# Reshaping an antibody interface against a Lentinula RRM domain

The target was an RRM domain-containing protein from Lentinula, possibly just one domain of it: MRSPTIGTARGKKRKLVINGVEENDVRAVQAVRIWCESFGEVKKFERRDNGSLVVDWRSKNVNDMVCRVQANVFIKGAGSVALSWIQS

The starting binder was an antibody Fv: VH: EVQLVESGGGLIQPGGSLRLSCSASEFYVFMNFMTWVRQAPGKGLEWVSIINKAGKTNYADSVKGRFSISRDDSRNTLYLQMNSLRAEDTAVYYCARLDGLYSVSPTPDASDIWGQGTMVTVSS VL: QSALTQPPSASGSPGQSVTISCTGTRSDIGESNEISWYQQHPGKAPKLIISEVSKRPSGVPARFSGSKSGNRASLTVSGLQTEDEADYYCSSLSYKLLRLVFGTGTKVTVL

Here is the predicted structure of the unmutated complex.
Amino acid sequence: MRSPTIGTARGKKRKLVINGVEENDVRAVQAVRIWCESFGEVKKFERRDNGSLVVDWRSKNVNDMVCRVQANVFIKGAGSVALSWIQS
Amino acid sequence: EVQLVESGGGLIQPGGSLRLSCSASEFYVFMNFMTWVRQAPGKGLEWVSIINKAGKTNYADSVKGRFSISRDDSRNTLYLQMNSLRAEDTAVYYCARLDGLYSVSPTPDASDIWGQGTMVTVSS
Amino acid sequence: QSALTQPPSASGSPGQSVTISCTGTRSDIGESNEISWYQQHPGKAPKLIISEVSKRPSGVPARFSGSKSGNRASLTVSGLQTEDEADYYCSSLSYKLLRLVFGTGTKVTVL
Repeated sequence: MRSPTIGTARGKKRKLVINGVEENDVRAVQAVRIWCESFGEVKKFERRDNGSLVVDWRSKNVNDMVCRVQANVFIKGAGSVALSWIQS
Repeated sequence: EVQLVESGGGLIQPGGSLRLSCSASEFYVFMNFMTWVRQAPGKGLEWVSIINKAGKTNYADSVKGRFSISRDDSRNTLYLQMNSLRAEDTAVYYCARLDGLYSVSPTPDASDIWGQGTMVTVSS
Repeated sequence: QSALTQPPSASGSPGQSVTISCTGTRSDIGESNEISWYQQHPGKAPKLIISEVSKRPSGVPARFSGSKSGNRASLTVSGLQTEDEADYYCSSLSYKLLRLVFGTGTKVTVL
């Protein structure tokens, strides 16, 4: 039985949103990328037009695990950043 | 305050089982490398087990196959399941949050955090 | 696998310097930047005093310094004070191997 949740999972897939990382701060962007990869294989690491970084992992389980946080956190090499998530 | 509190230690006979718990306050266990370290009375520190942010685990050879590290993210708690206990497992067991290159903390000056330890005695 | 090798003891008078060695393999020490030092007073949990070979966490006095050459890491405590009397452990963390190893420990005595 093919899971129909793939189509609905697209609308329920959580992706991490990171704010507070300057576009031109190459070291901070790399530190954030490495931090994201410490949870699992990153599928997409993209900057939105509004300046936010959006992170999508290969395994949905990793997305679900990390996307339980909505807080300001400190990432070594990047400083203080704001974590949230979006669905769809 | 940021802290770790171990519990579940006690006296157990050889061959027995025991589960240690480690409750975290003011930080997320899953966002950190977490480890168990033990210290036999009068002896040095010995690494026991580690779990990374992705949930991958590893163990010291002396406990591999007998001990299991896990976490319950809804309870923000780390566990060490110890089976087939031996006299040489007698030690104070610490849980610790490792200050890795990319650790996440609510404050910029966070470093390694260690619990107070819980004593496990394996004796007949 | 094998513990990192430290001298079992070291001593100095107040104001002197004490250096503790930590020797391991190429993979544990020589090629690693994840080398830490811990201070442990009797009955207490270990406290991190040096990370990444030479970095001091906030609140650690400047008299503590770390370095590495080849397969040997070193902790130096300069301007030794009475409260520095403790056990000291080095460690090596491998994120790739998911492995942590401690040194054998050094008891520092302040004379």

The site spanned a helical face of the target, including W35, S38, F39 and M65, the loop residues R68 and V69, and a strand running through F74 toward K76. The heavy chain made most of the starting contacts, while light-chain E52 formed a salt bridge with target K76. Residues are numbered sequentially along each chain, not by an antibody scheme.

All structures and binding outcomes here were computed rather than measured. Each variant was built on and compared with the template, meaning the best design up to that point.

## The heavy-chain loops and the helical face

The first variant was heavy-chain A54->K + Y102->Q + V104->E + T107->V. A54, in CDR-H2, lay against target F39, while the three CDR-H3 residues had no consistent contact. Applied to the template, these substitutions were predicted to disfavor binding. The variant had no reliable docked position, so there were no new contacts to read. A long, charged lysine may suit the aromatic F39 poorly, but any of the four changes could have been responsible.

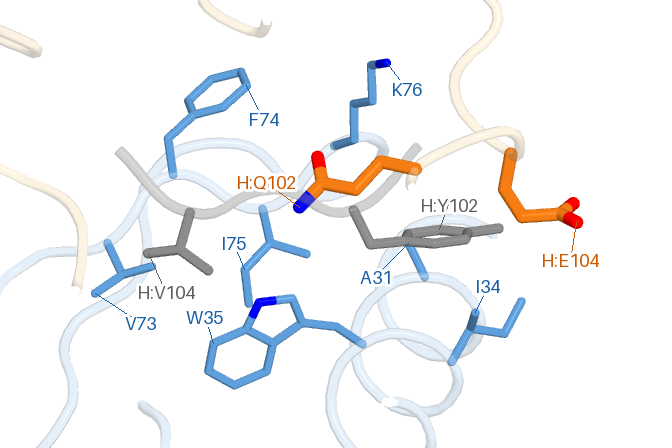
Heavy-chain Y102->Q and V104->E near target I34, W35 and F74, with old side chains in gray, new ones in orange and target residues in blue. These views use one predicted model apiece and draw its polar contacts as dashes; the discussion ignores those that don't recur across predictions.

Heavy-chain L101->F + Y102->F changed neighboring CDR-H3 residues, of which only L101 reached the target, grazing K76. The computed outcome against the template was essentially flat for binding. F101 brushed target I34 and K76, and F102 settled against I34, W35 and S38. An aromatic ring is a reasonable partner for that largely nonpolar patch, yet the added contact brought no clear gain, and the template stayed.

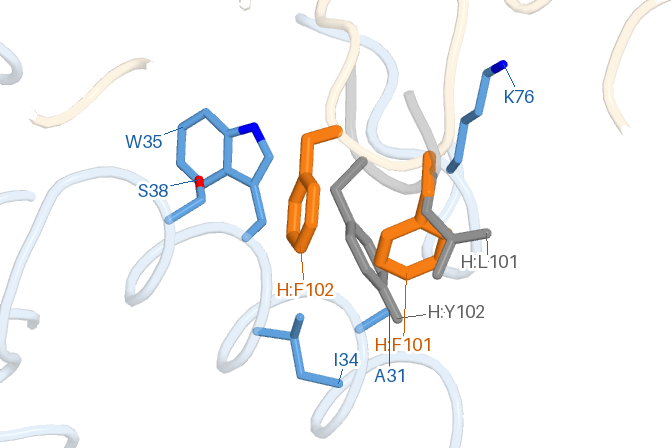
Heavy-chain L101->F and Y102->F beside target I34, W35, S38 and K76.

Heavy-chain Y102->W + S103->Y put larger rings at two positions that lacked steady contacts. The predicted result left the complex about as stable as before. W102 met target F74, and Y103 met W35. Perhaps the cost of accommodating the rings offset their packing. Neither was kept.

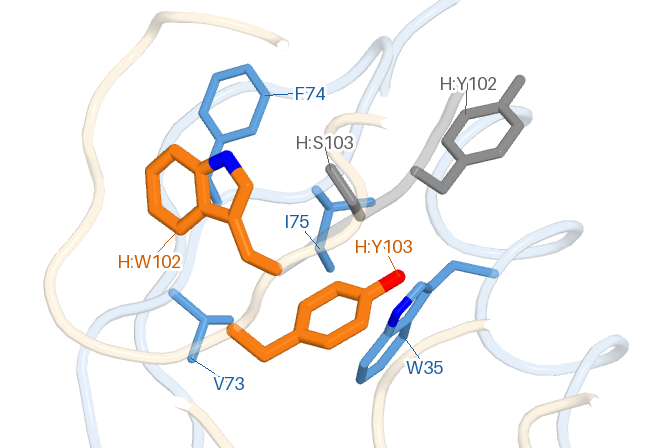
Heavy-chain Y102->W and S103->Y near target W35 and F74, with the old binder laid onto the new pose.

Next came heavy-chain F30->W + G100->S. F30, in CDR-H1, rested on target F39, M65, V66 and V69, whereas G100 had no regular partner. Against this target, the pair had no appreciable predicted effect. W30 kept those contacts and reached R68, and S100 lightly touched K76. The hydrophobic patch seemed to accept a larger ring without rewarding it, so the template was unchanged.

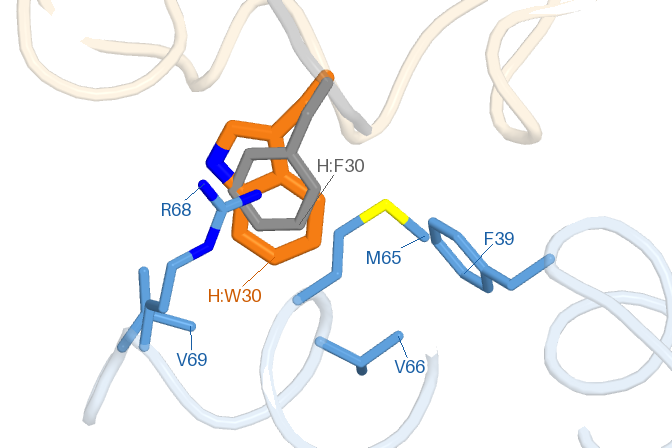
Heavy-chain F30->W among target F39, M65, V66, R68 and V69.

## CDR-H2 and CDR-H3 around S38 and F74

Heavy-chain K53->P + D99->E + P106->K + S111->T altered both loops. K53 had hydrogen-bonded to target S38 and lain against S38 and F39. D99 only grazed K76, and P106 and S111 had no steady contacts. In this variant, the binder's modelled hold on the target was far stronger, and it became the template.

P53 gave up the hydrogen bond but kept the packing, E99 formed a salt bridge with target K76, K106 brushed N72, and T111 stayed off the target. Heavy-chain M31 gained a backbone hydrogen bond to W35 and contact with L83, and G100 gained a backbone hydrogen bond to K76. Meanwhile, F30 lost target M65 and M31 lost V69. Glutamate's extra reach may have helped it engage the lysine, and proline may have steadied CDR-H2, but no substitution was tested alone.

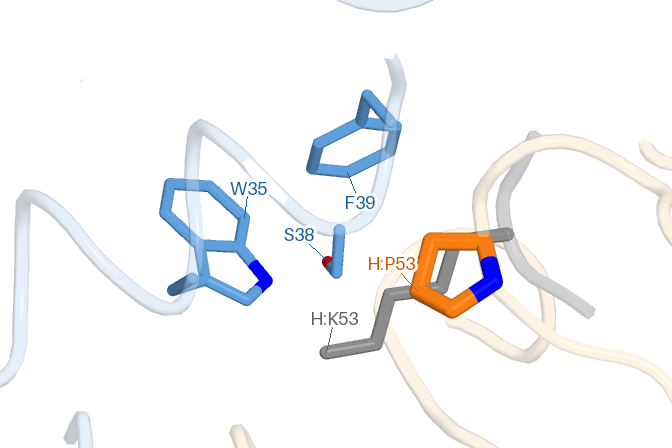
Heavy-chain K53->P beside target W35, S38 and F39.

In the new template, heavy-chain Y102 lay against target I34, W35 and S38, and P108 against F74. The next variant was Y102->F + P108->E. Put simply, it was predicted to make the binder stick much less tightly. Both new residues kept the same partners, but heavy-chain G100 lost its backbone hydrogen bond to K76, while M31 regained V69. Removing a proline may have loosened CDR-H3 in this template, though the contacts explained little of so large a drop.

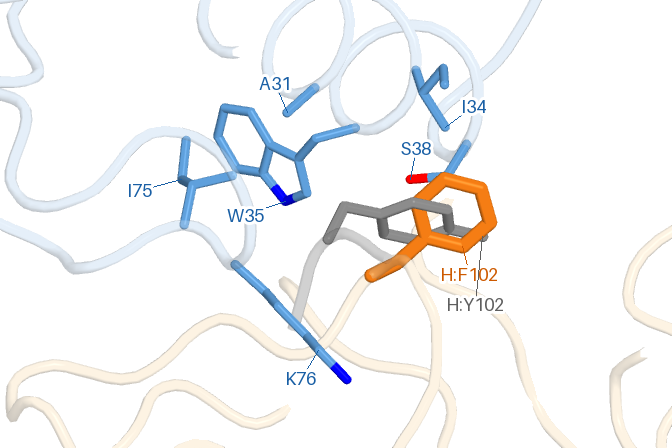
Heavy-chain Y102->F near target I34, W35 and S38.

Heavy-chain N52->S + S105->D replaced an asparagine that skimmed target S38 and a serine whose backbone hydrogen-bonded to the backbone of F74. Applied to the template, the pair strongly disfavored predicted binding. Neither new residue held a steady contact. Heavy-chain M31 lost its bond to W35 and its contact with L83, and framework D73 no longer lay against R68, although F30 picked up M65 and V66 and M31 picked up V69. A backbone bond does not require serine, but a charged side chain there may have kept the loop from approaching the strand.

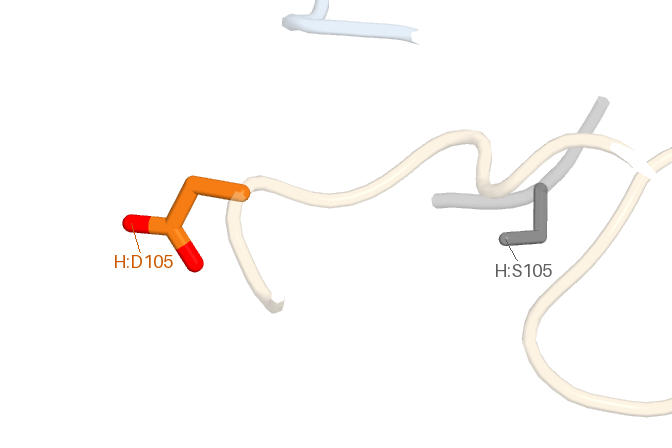
Heavy-chain S105->D, with the old binder laid onto the new pose and no target residue close enough to be drawn.

## The strand edge, K76 and CDR-H1

Heavy-chain S105->R + T107->R changed the same backbone-bonded serine and a threonine in slight contact with target F74. Compared with the template, the computed outcome was sharply negative for binding. No dependable pose emerged. Two bulky, positive side chains could have crowded the strand or been repelled by target K76.

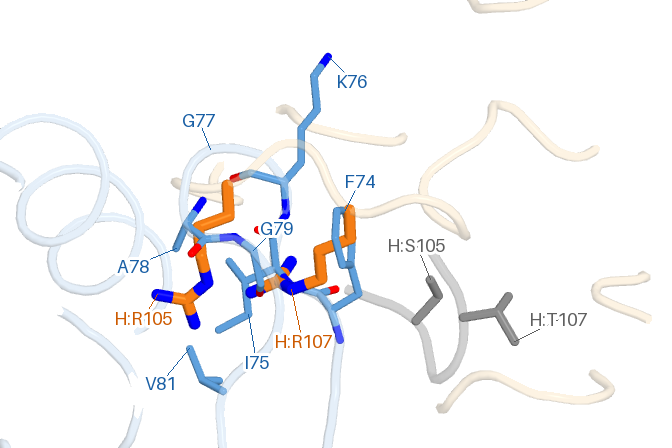
Heavy-chain S105->R and T107->R near target F74, I75 and K76, with the variant laid onto the template's pose.

Heavy-chain E99->V + S105->R changed the residue salt-bridged to target K76 along with the serine paired to F74. The predicted effect was to destabilize the complex greatly, again leaving the docking uncertain. Valine cannot form a salt bridge, but its role could not be separated from that of R105. Every variant that put a charge at 105 fared badly, suggesting a preference for a small, neutral residue, although each carried another change too.

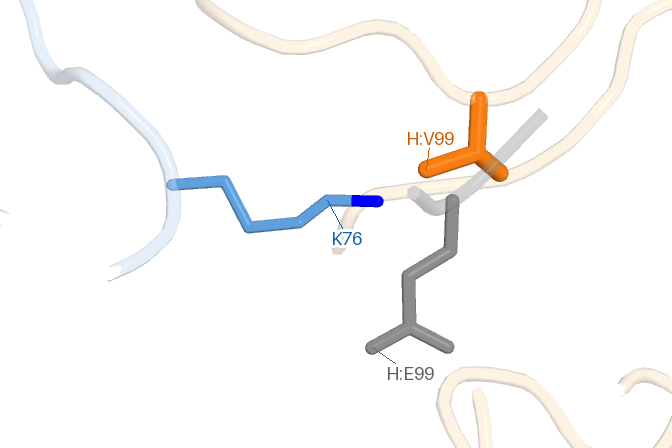
Heavy-chain E99->V beside target K76.

The next variant combined heavy-chain Y28->T + E99->R + L101->V with light-chain E52->D. Y28 rested on target V69, L101 grazed K76, and both glutamates formed salt bridges with K76. Toward this target, the combination was predicted to be highly unfavorable. It yielded no trustworthy pose. Reversing one negative charge and shortening the other plausibly left K76 poorly matched, and the loss of the Y28 ring may have added to the cost.

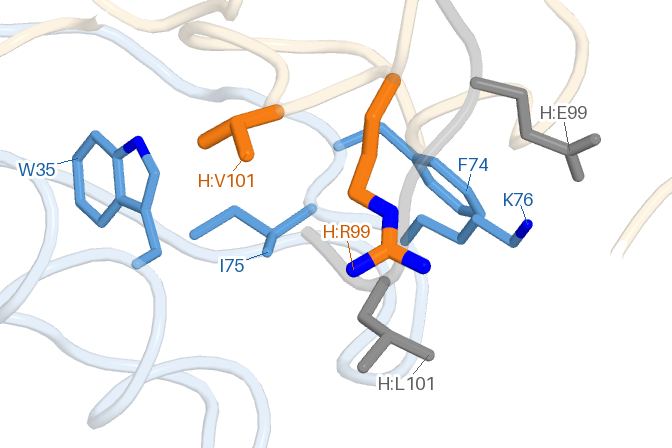
Heavy-chain E99->R and L101->V near target W35, F74 and K76, with the variant laid onto the template's pose.

Heavy-chain Y28->S + F33->Y + P108->Q + D109->E changed residues lying against target V69, S38 and F74, respectively, and an aspartate with no steady contact. Here the binder's predicted hold was far weaker. The pose shifted: Y33 still met S38, but S28, Q108 and E109 had no lasting contacts. Heavy-chain F30 left F39 and V69, and M31 lost its bond to W35. M31 now met M65, while L101 met W35 and formed a backbone bond with K76. Together with the threonine variant, this suggested that position 28 needs a large side chain to help seat CDR-H1. The template stayed as it was.

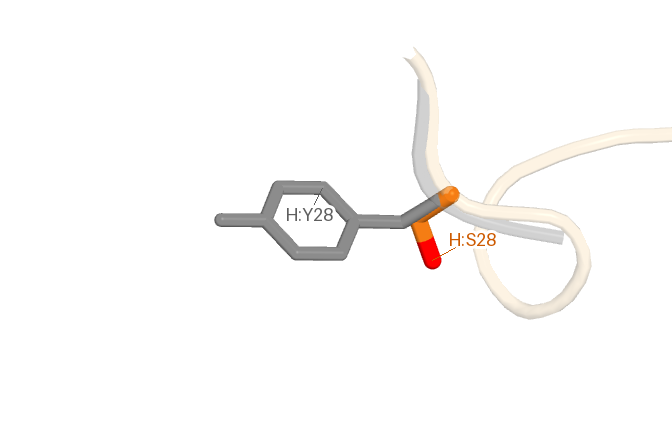
Heavy-chain Y28->S, with the old binder laid onto the new pose and no target residue close enough to be drawn.

## Between the strand and the helix

Heavy-chain K106->L + light-chain L97->P replaced a lysine that brushed target N72 and a CDR-L3 leucine with no regular contact. In plain terms, the pair was expected to make the binder stick more tightly, and this variant became the template. L106 lightly touched target A71, N72, V73 and F74, P97 stayed off the target, and heavy-chain Y102 lost I34. Leucine may suit this mostly nonpolar strand better than lysine, though the contacts were slight and P97 could have acted indirectly.

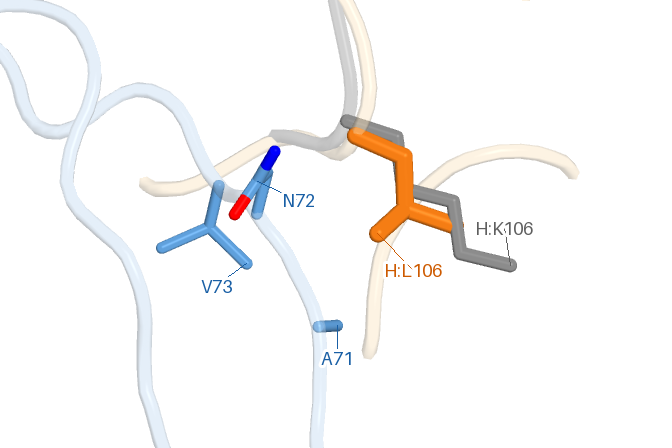
Heavy-chain K106->L beside target A71, N72 and V73.

Heavy-chain E99->D + S103->G changed two partners of target K76: E99 formed its salt bridge, and S103 now hydrogen-bonded to it backbone to backbone. Applied to the template, the substitutions heavily disfavored binding in the prediction. Both interactions survived. Heavy-chain Y102 lost a hydrogen bond to S38 but regained I34, and M31 gained F39. These changes hardly explained the drop. Glycine may have made the loop too flexible, or the shorter aspartate may have strained the bridge.

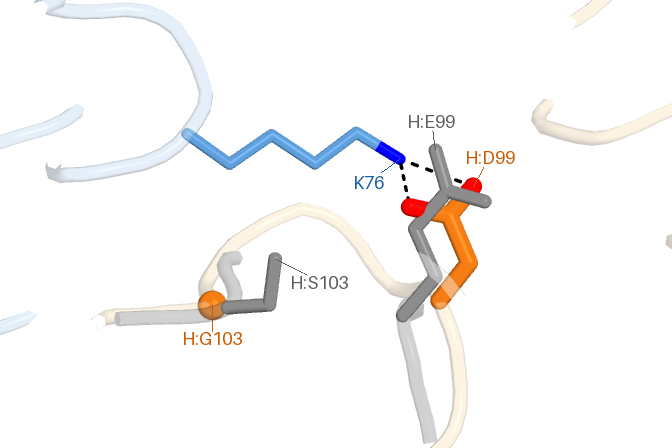
Heavy-chain E99->D and S103->G beside target K76.

Heavy-chain F30->L + A54->Q altered two residues that lay against target F39. F30 also touched V69, and the A54 backbone hydrogen-bonded to that of S38. The computed outcome relative to the template was strongly negative for binding, with no convincing pose. Leucine may have been too small for a patch that accepted both phenylalanine and tryptophan. Glutamine, like lysine earlier, may have been too long for position 54.

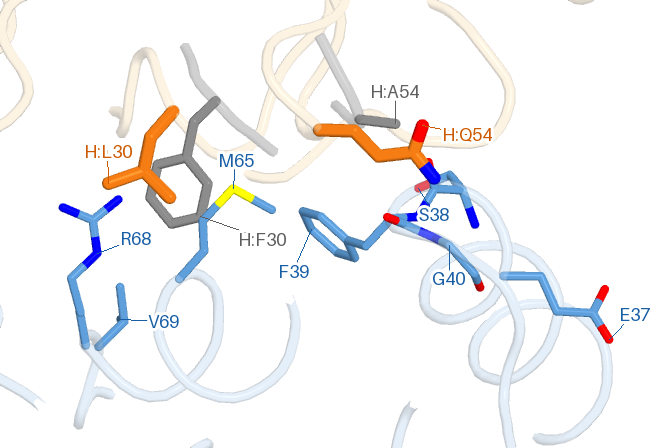
Heavy-chain F30->L and A54->Q near target S38, F39, M65 and V69.

Heavy-chain Y102->F + P108->E was then tried on the template carrying L106 and light-chain P97. Y102 lay against target W35 and S38 and hydrogen-bonded to S38, while P108 rested on F74. This time the pair was predicted to stabilize the complex, and it was kept. F102 retained the packing without the hydrogen bond, and E108 still met F74. The contacts did not explain the reversal. Since the two templates differed only at heavy-chain 106 and light-chain 97, those residues presumably changed how the loop accommodated the pair.

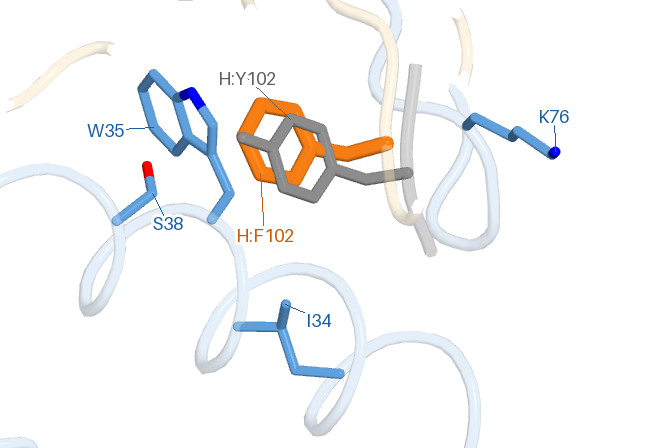
Heavy-chain Y102->F near target I34, W35 and S38.

## The complete interface

That last variant was the best design overall: VH: EVQLVESGGGLIQPGGSLRLSCSASEFYVFMNFMTWVRQAPGKGLEWVSIINPAGKTNYADSVKGRFSISRDDSRNTLYLQMNSLRAEDTAVYYCARLEGLFSVSLTEDATDIWGQGTMVTVSS VL: QSALTQPPSASGSPGQSVTISCTGTRSDIGESNEISWYQQHPGKAPKLIISEVSKRPSGVPARFSGSKSGNRASLTVSGLQTEDEADYYCSSLSYKPLRLVFGTGTKVTVL

It carried heavy-chain K53->P + D99->E + Y102->F + P106->L + P108->E + S111->T and light-chain L97->P. Its predicted binding was far better than the starting design's, and its interface was modelled with confidence. The target's N-terminal segment also took part, with heavy-chain Y28 against P4 and I6, F30 against I6, and L106 against P4.

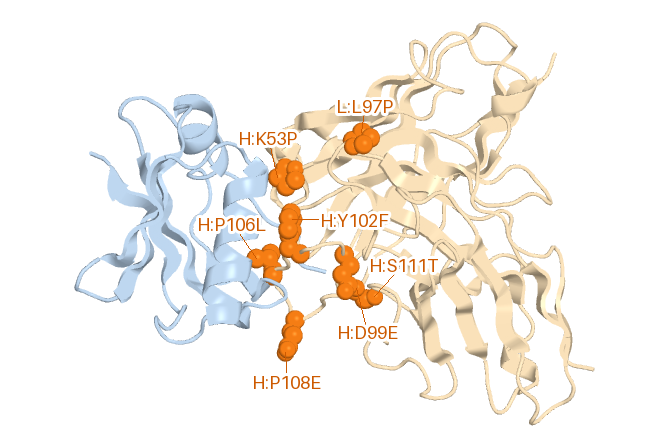
The final complex, with the target in pale blue, the binder in pale orange and side chains that differ from the start as orange spheres.

## What this target wants from a binder

The predictions favored large nonpolar side chains over target F39 and V69: aromatic rings at heavy-chain 28 and 30, with M31 also reaching W35. Against S38 and F39, they favored compact residues at heavy-chain 53 and 54. Target W35 was covered by a ring at heavy-chain 102 and by V104.

Along the strand, the favored designs paired the backbones of heavy-chain S103 and S105 with target K76 and F74, with a nonpolar L106 alongside. Heavy-chain E99 and light-chain E52 met the positive charge of K76, and heavy-chain D73 met that of R68.

The predictions argued against shrinking heavy-chain 28 or 30, lengthening 54, placing a charge at 105 or removing the negative charge at 99, although all of this evidence came from combined substitutions. Extra aromatic bulk alone brought no computed gain, and the value of F102 with E108 depended on the template that carried them.